# Side-chain replacements in a minibinder against a DjlA N-terminal domain protein

The binder covers a mostly helical surface of the co-chaperone DjlA N-terminal domain-containing protein from Fulvivirga, extending to the loop at the end of the target chain. Tyrosines and aliphatic side chains lie there among charged and polar ones. All statements about binding rest on computed interfaces, with neither structures nor outcomes measured.

Target sequence: MGLLDIFSSGSEERKSHIKNLISVAMADGHLAEEEWALLTRVAQRLRMSSEEIQNIKNNPADIQFVVPKKYKEKIQQVNDLVALMMVDGDIDQSELELCKKIALKLDLLPRVVNDLVNKAYYRFNDN

Starting minibinder, 71 residues: SEFKRRVRRRAEAMTLAQLKQAKLDILDRLDRWIYDEELADAPDGAQDARFDELMAEMDIIVDVYNKKAAQ

Folding the sequences together gives this model.
């Protein structure tokens, strides 16, 4: 198989992750400037353009949910989701529940979301 | 567990300033583990155990800090 087959598999995983991020960011009905900036930084790490992000946002039905095989990749995805949810300093209950639902779909226990929220909180708490 | 007892004993010997630094060090190690592809290469349960150990260590450090700060 060629080089394109390898990247095609990874491409579907990256698109699935970006779709989930957009879903969390849009849970309250709008995409704030801070959420867009963080989404853009994640996309840069994934080697995806702003145009690809916009296409996913405009055509979410074209994107299938993909579960990465490695545990660490699942943790990476949920860590990004939690960081996005907490970017404005508040935790919205509907965003938290969506993060937990996505974690379950990734074969992770919802407590992983709580752990990663605690990690973020510990960094910004004065203690 | 022996790991948790060892971590707690070390944390209880630290000052509040040392505990605060230890927390930041653990947070940095977590971020490296999560995002550093070079550290991602253990293919088995070693990766799962590493995340759980770092989280447990952080929880213990924070717990000891809070108890000392309340004194």
């Amino acid at each position: 198989m060629g080089l394109l087959d390898i990247f095609s598999s990874g491409s579907e995983e990256r698109k699935s992750h970006i779709k989930n991020l957009i879903s969390v960011a849009m849970a309250d009905g709008h995409l704030a400037e801070e959420e867009w900036a963080l989404l853009t930084r994640v996309a840069q790490r994934l080697r995806m353009s702003s145009e690809e992000i916009q296409n996913i946002k405009n055509n979410p039905a074209d994107i299938q949910f993909v579960v990465p095989k490695k545990y660490k990749e699942k943790i990476q995805q949920v860590n990004d989701l939690v960081a996005l949810m907490m970017v404005d300093g508040d935790i919205d209950q509907s965003e938290l529940e969506l993060c937990k639902k996505i974690a379950l779909k990734l074969d992770l226990l919802p407590r992983v979301v709580n752990d990663l929220v605690n990690k973020a909180y510990y960094r910004f708490n004065d203690n | 567990s022996e790991f948790k007892r060892r971590v707690r004993r070390r944390a209880e010997a630290m000052t509040l300033a040392q505990l605060k630094q230890a927390k930041l060090d653990i947070l940095d190690r977590l971020d490296r583990w999560i995002y550093d592809e070079e550290l991602a290469d253990a293919p088995d349960g070693a990766q799962d155990a590493r995340f759980d150990e770092l989280m447990a260590e952080m929880d213990i450090i924070v717990d000891v800090y809070n108890k000392k700060a309340a004194q």

The binder presents its second and third helices to the target. Each round applies one or two replacements to the baseline, meaning the best design so far, and is judged against it.

## Round 1. L24S and D48R

With L24S and D48R, predicted affinity is far lower. In the baseline, L24 on helix 2 has no lasting target contact, while D48 on helix 3 rests against target Y71. A long, positive arginine may fit poorly there, but the variant cannot be placed reliably on the target and the two effects cannot be separated.

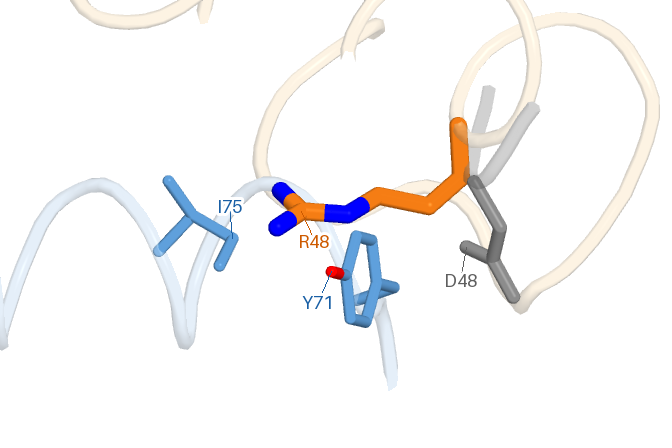
D48R superimposed on the baseline pose near target Y71 and I75, with the old side chain gray, the new one orange and target residues blue. Only one of the repeated predictions is pictured each time, with dashes for its possible hydrogen bonds; the text follows the consensus of the predictions, so the two can differ.

## Round 2. D36A and N66L

The D36A and N66L variant is expected to be a much weaker binder. Loop residue D36 has a backbone hydrogen bond to target K72, and N66 on helix 3 only grazes target N127. Alanine could in principle keep that bond, so the old contacts explain little, and no dependable model shows the new ones.

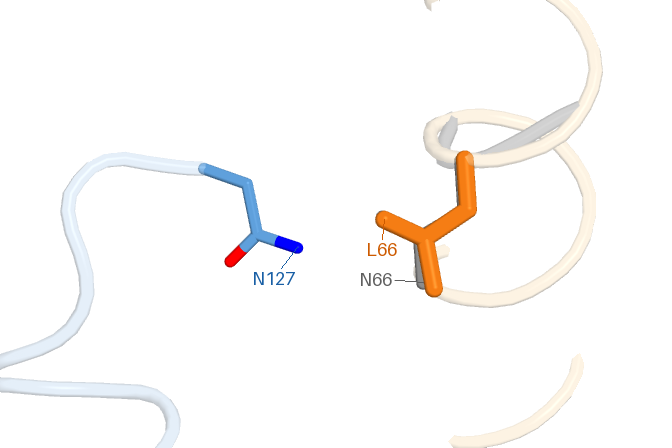
N66L overlaid on the baseline pose beside target N127.

## Round 3. K23L and F51S

Combining K23L with F51S lowers predicted affinity sharply and leaves the binding position uncertain. Baseline K23, on helix 2, hydrogen-bonds to the backbone of target Y122 and N125, while F51, on helix 3, lies against target I75 and L116. Leucine lacks the amino group and serine the hydrophobic ring, so either loss could matter.

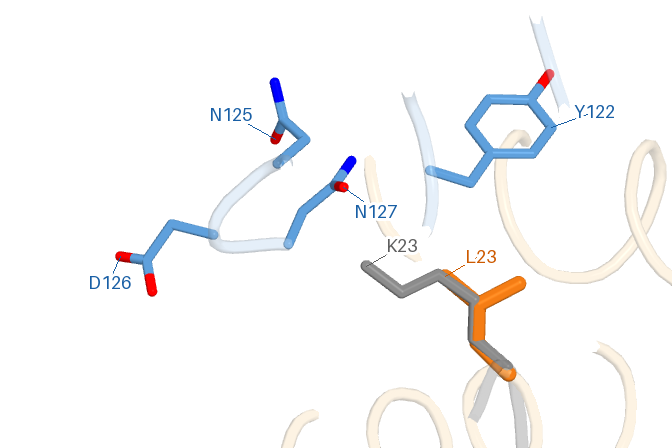
K23L superimposed on the baseline pose, with target Y122, N125, D126 and N127.

## Round 4. I34G

I34G alone gives a far lower predicted affinity, with no convincing bound arrangement. This helix 2 isoleucine nestles among target I75, Q76, N79 and K119. Glycine removes the side chain and favors helices poorly, so it probably costs both packing and local order.

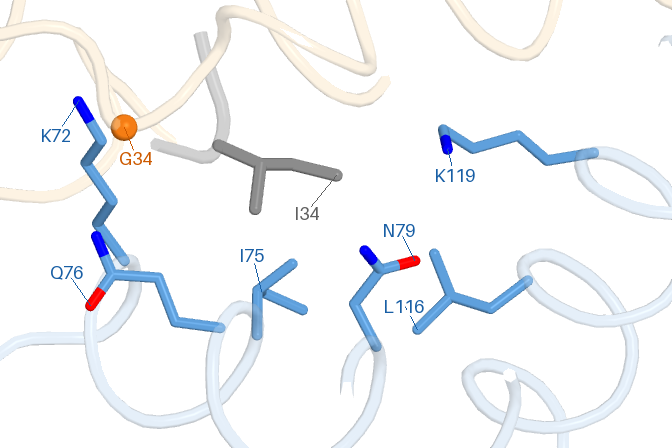
I34G overlaid on the baseline pose among target I75, Q76, N79 and K119.

## Round 5. L30I and D36G

Together, L30I and D36G are expected to make a much stronger binder, and both enter the baseline. On helix 2, I30 meets target K119 as leucine does, while G36 in the loop only brushes target K72. Elsewhere, binder D52 gains a salt bridge with target R111, and binder I34 loses contact with K119. A more flexible loop or the differently branched side chain may let the helices settle differently, but neither replacement is tested alone.

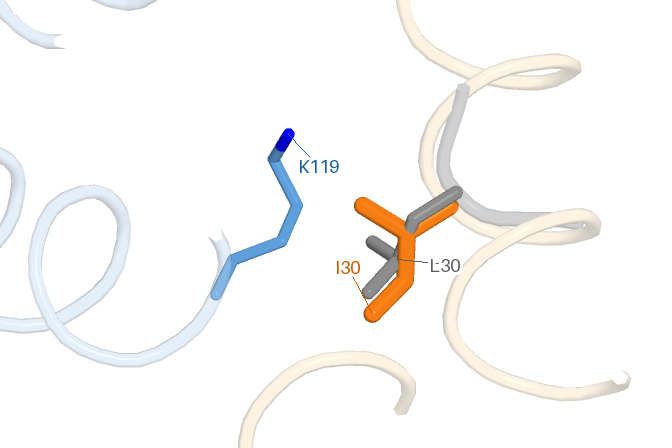
L30I beside target K119.

## Round 6. K23N

After K23N, predicted affinity is much lower than that of the new baseline. There, K23 lies against target D126, whereas asparagine makes only glancing contact with target Y122. The length and positive charge of lysine plausibly suit the acidic end of the target chain.

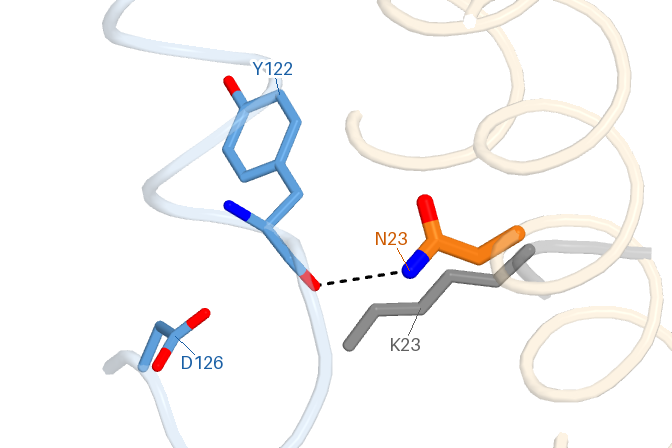
K23N with target Y122 and D126.

## Round 7. Y35D

Y35D is expected to yield a far weaker binder. The helix 2 tyrosine touches target R45, Q76 and N79 and hydrogen-bonds to N79 and D80. The variant has no trustworthy placement, but aspartate would give up the ring's reach and could bring negative charge near D80.

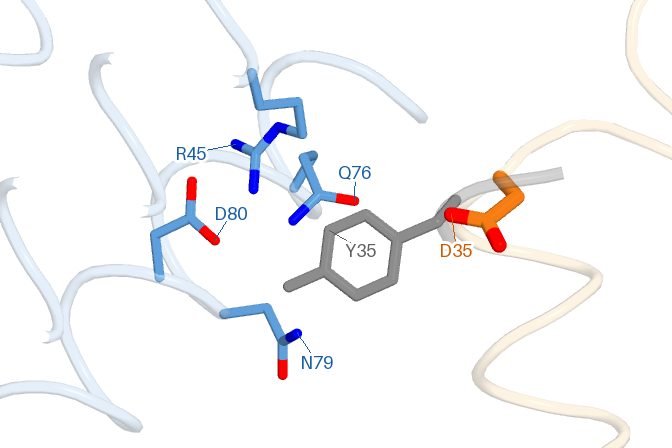
Y35D with target R45, Q76, N79 and D80.

## Round 8. K20N

The helix 2 replacement K20N brings a much lower predicted affinity. Neither side chain holds a consistent target contact in this comparison, so direct contacts do not explain it. Farther away, binder F51 loses target L116 and binder D52 loses its salt bridge to target R111, suggesting an indirect change in how the binder sits.

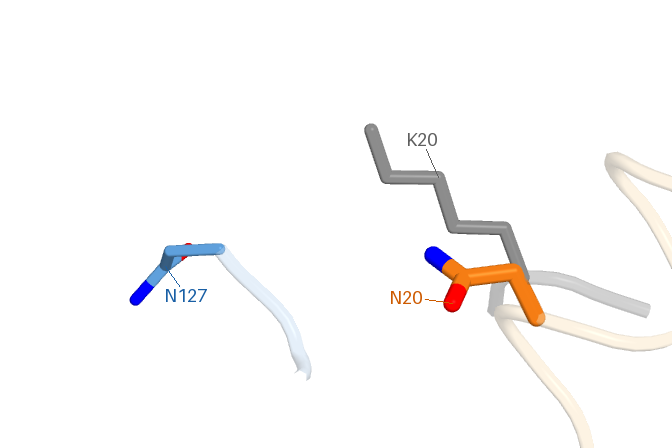
K20N shown with target N127.

## Round 9. D48R and M58H

When D48R accompanies M58H, predicted affinity falls steeply and no reliable complex emerges. On helix 3, baseline D48 hydrogen-bonds to target Y71, and M58 lies across target N118, K119 and Y122. Arginine may disrupt the bond, and a rigid, polar histidine may fit less well than flexible methionine.

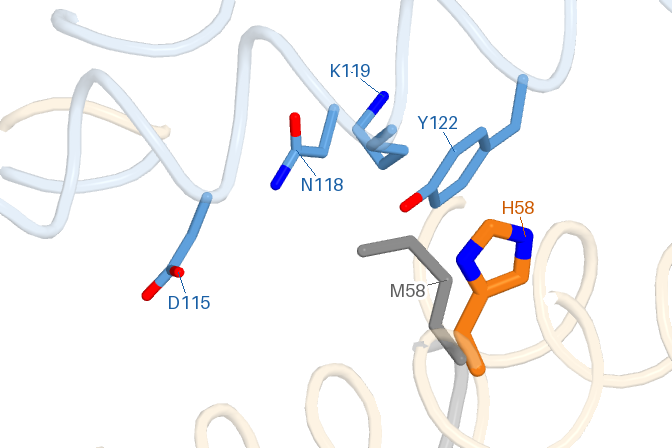
M58H superimposed on the baseline pose near target D115, N118, K119 and Y122.

## Round 10. D44A and V62S

A design carrying D44A and V62S, both on helix 3, is expected to be a much weaker binder. Alanine loses the contact that D44 makes with target Y71. Serine still touches target Y122 but offers its ring less nonpolar surface than valine. Either change could be responsible.

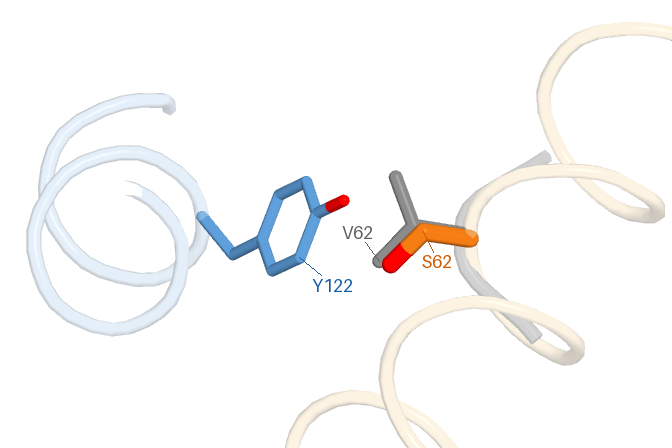
V62S beside target Y122.

## Round 11. I34L

For I34L, predicted affinity is far lower. Leucine keeps the contacts with target I75, Q76 and N79 and the backbone hydrogen bond to Q76, yet the salt bridge from binder D52 to target R111 disappears. The site appears sensitive to side-chain shape, since an isomer of similar hydrophobicity does not substitute.

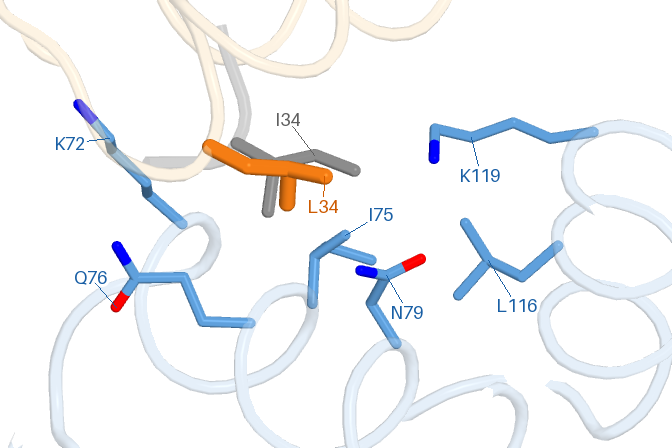
I34L among target K72, I75, Q76 and N79.

## Round 12. K23Y

Introducing K23Y gives what is expected to be a much weaker binder, with an unresolved position on the target. The lysine next to target D126 becomes a bulky, neutral ring. Together with the asparagine and leucine variants, this is consistent with a preference for a flexible, positive side chain.

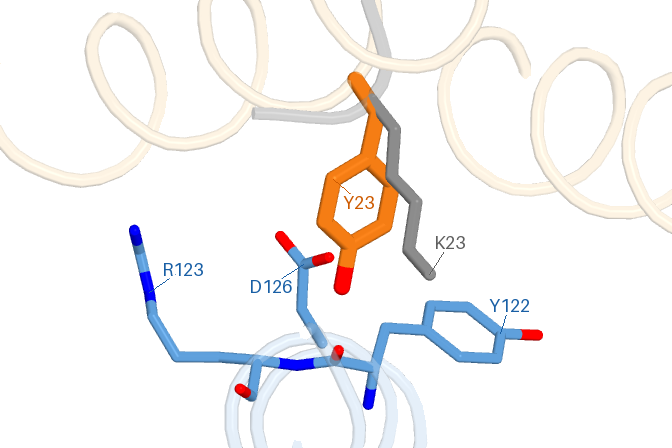
K23Y overlaid on the baseline pose near target Y122, R123 and D126.

## Round 13. W33N and V62F

Pairing W33N with V62F leaves predicted affinity far lower. On helix 2, W33 covers target Y71, K72 and I75, whereas asparagine retains only the backbone hydrogen bond to K72. Binder F62 still contacts target Y122, but binder D59 loses its hydrogen bond to that tyrosine. Lost tryptophan packing and crowding around Y122 are both plausible causes.

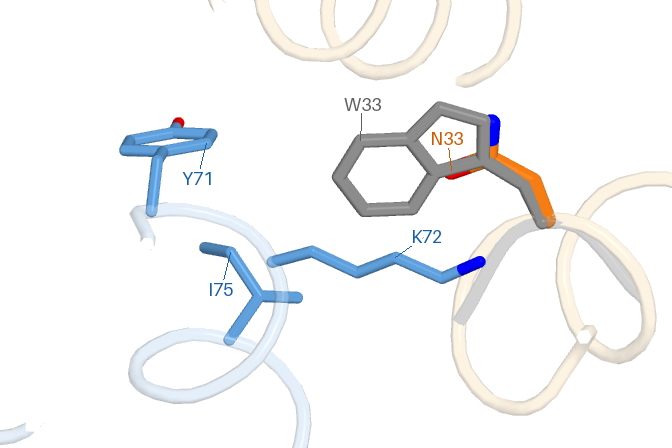
W33N with target Y71, K72 and I75.

## Round 14. W33D and D59H

W33D with D59H is expected to produce a far weaker binder, and its contacts cannot be assigned with confidence. Baseline D59, on helix 3, hydrogen-bonds to target Y122 but sits near the like charge of target D115. Any relief of that repulsion seems outweighed by losing the bond, the tryptophan ring, or both.

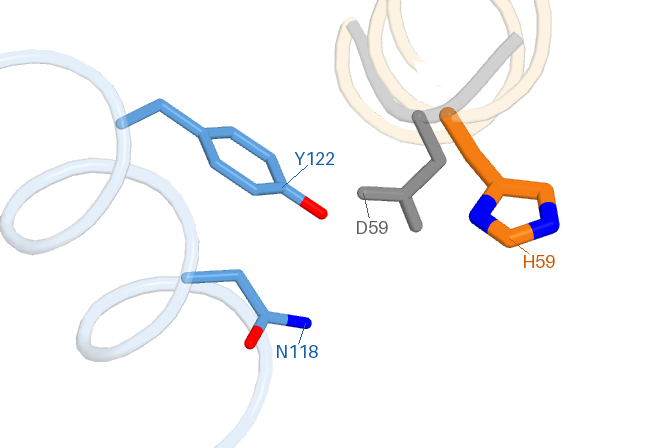
D59H superimposed on the baseline pose beside target N118 and Y122.

## Round 15. I34V and M55V

With I34V and M55V, predicted affinity is much lower and the binding arrangement is unclear. Both side chains shorten, so V34 may underfill the site at target I75, Q76 and N79, while V55 on helix 3 may fall short of target D115, which methionine touches.

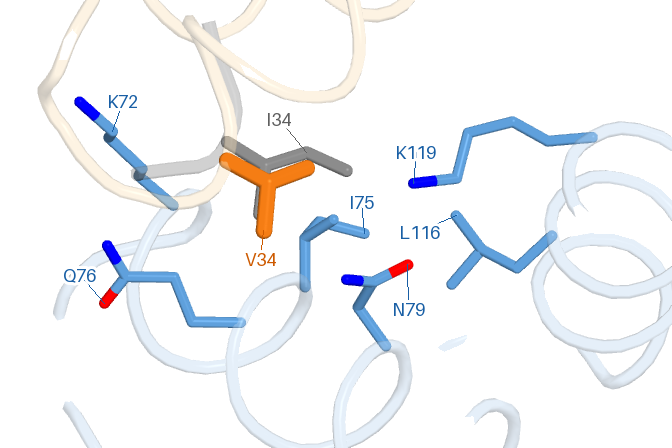
I34V among target I75, Q76, N79 and L116.

## Round 16. Y35K and M55K

The two lysines of Y35K and M55K are expected to make a much weaker binder. Although these positions face target D80 and D115, respectively, the variant has no credible docked model. Potential charge pairing apparently does not make up for the packing and hydrogen bonds that the original pair supplies.

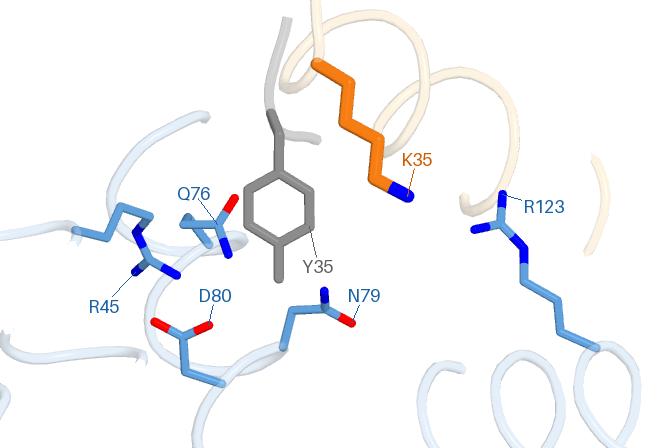
Y35K with target R45, Q76, N79, D80 and R123.

## Round 17. L24S

On its own, L24S gives a higher predicted affinity and joins the baseline. Leucine skims target D126 and serine skims target R123, while binder Q47 gains a hydrogen bond to the backbone of target K72. A small polar residue may suit this charged rim, although the local contacts offer little explanation. The result points to D48R as the likelier liability in round 1, with the caveat that the baselines differ.

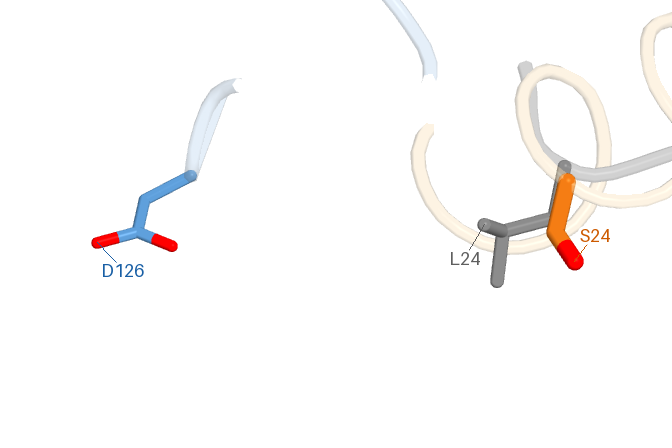
L24S near target D126.

## Round 18. F51L and Y65V

F51L and Y65V, both on helix 3, lower predicted affinity greatly. F51 spans target Y71, I75, V112, D115 and L116, whereas leucine reaches only Y71 and I75. Valine loses the contact of Y65 with target N127. Binder D44 also lets go of target Y71, and binder Q47 loses its bond to target K72. New contacts from binder K23 to target Y122 and binder W33 to target I75 apparently do not compensate.

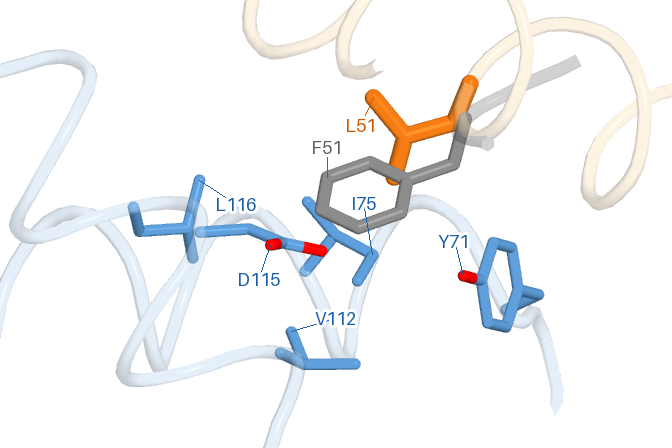
F51L among target Y71, I75, V112, D115 and L116.

## What the predictions favor

The best design overall comes from round 17. It carries L24S, L30I and D36G and is expected to be a much stronger binder than the start.

Final sequence: SEFKRRVRRRAEAMTLAQLKQAKSDILDRIDRWIYGEELADAPDGAQDARFDELMAEMDIIVDVYNKKAAQ

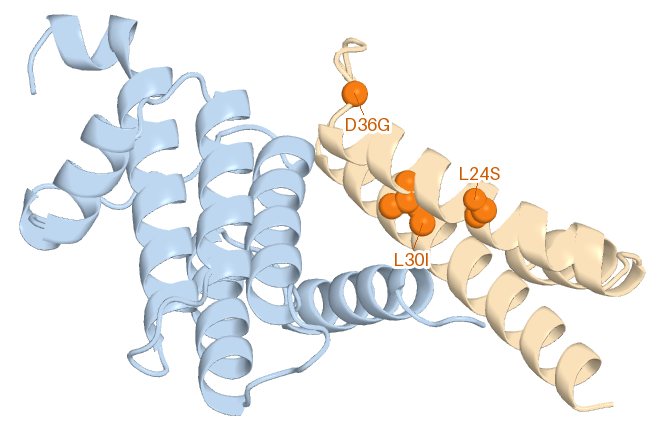
The whole final complex, with the target pale blue, the binder pale orange and the side chains that differ from the start as orange spheres.

On helix 2, the predictions favor isoleucine at 34 against target I75, Q76 and N79, and tyrosine at 35 bonding to target N79 and D80. Single replacements support both choices, as well as lysine at 20 and 23 and serine over leucine at 24. Isoleucine at 30 and glycine at loop position 36 are favored as a pair.

Evidence for other positions comes from paired replacements and is less specific. It suggests keeping large aromatics at 33 and 51, methionines at 55 and 58, valine at 62, and aspartates at 44, 48 and 59 beside target Y71 or Y122. The model also uses residues that are never varied: binder L27 lies across target K119, Y122 and R123, while binder D28, D31 and D52 form salt bridges with the target's basic side chains.

The changes to avoid, according to these predictions, are shrinking or reshaping the packed side chains, trading their rings for charges, placing arginine at 48 and neutralizing the lysines at 20 and 23.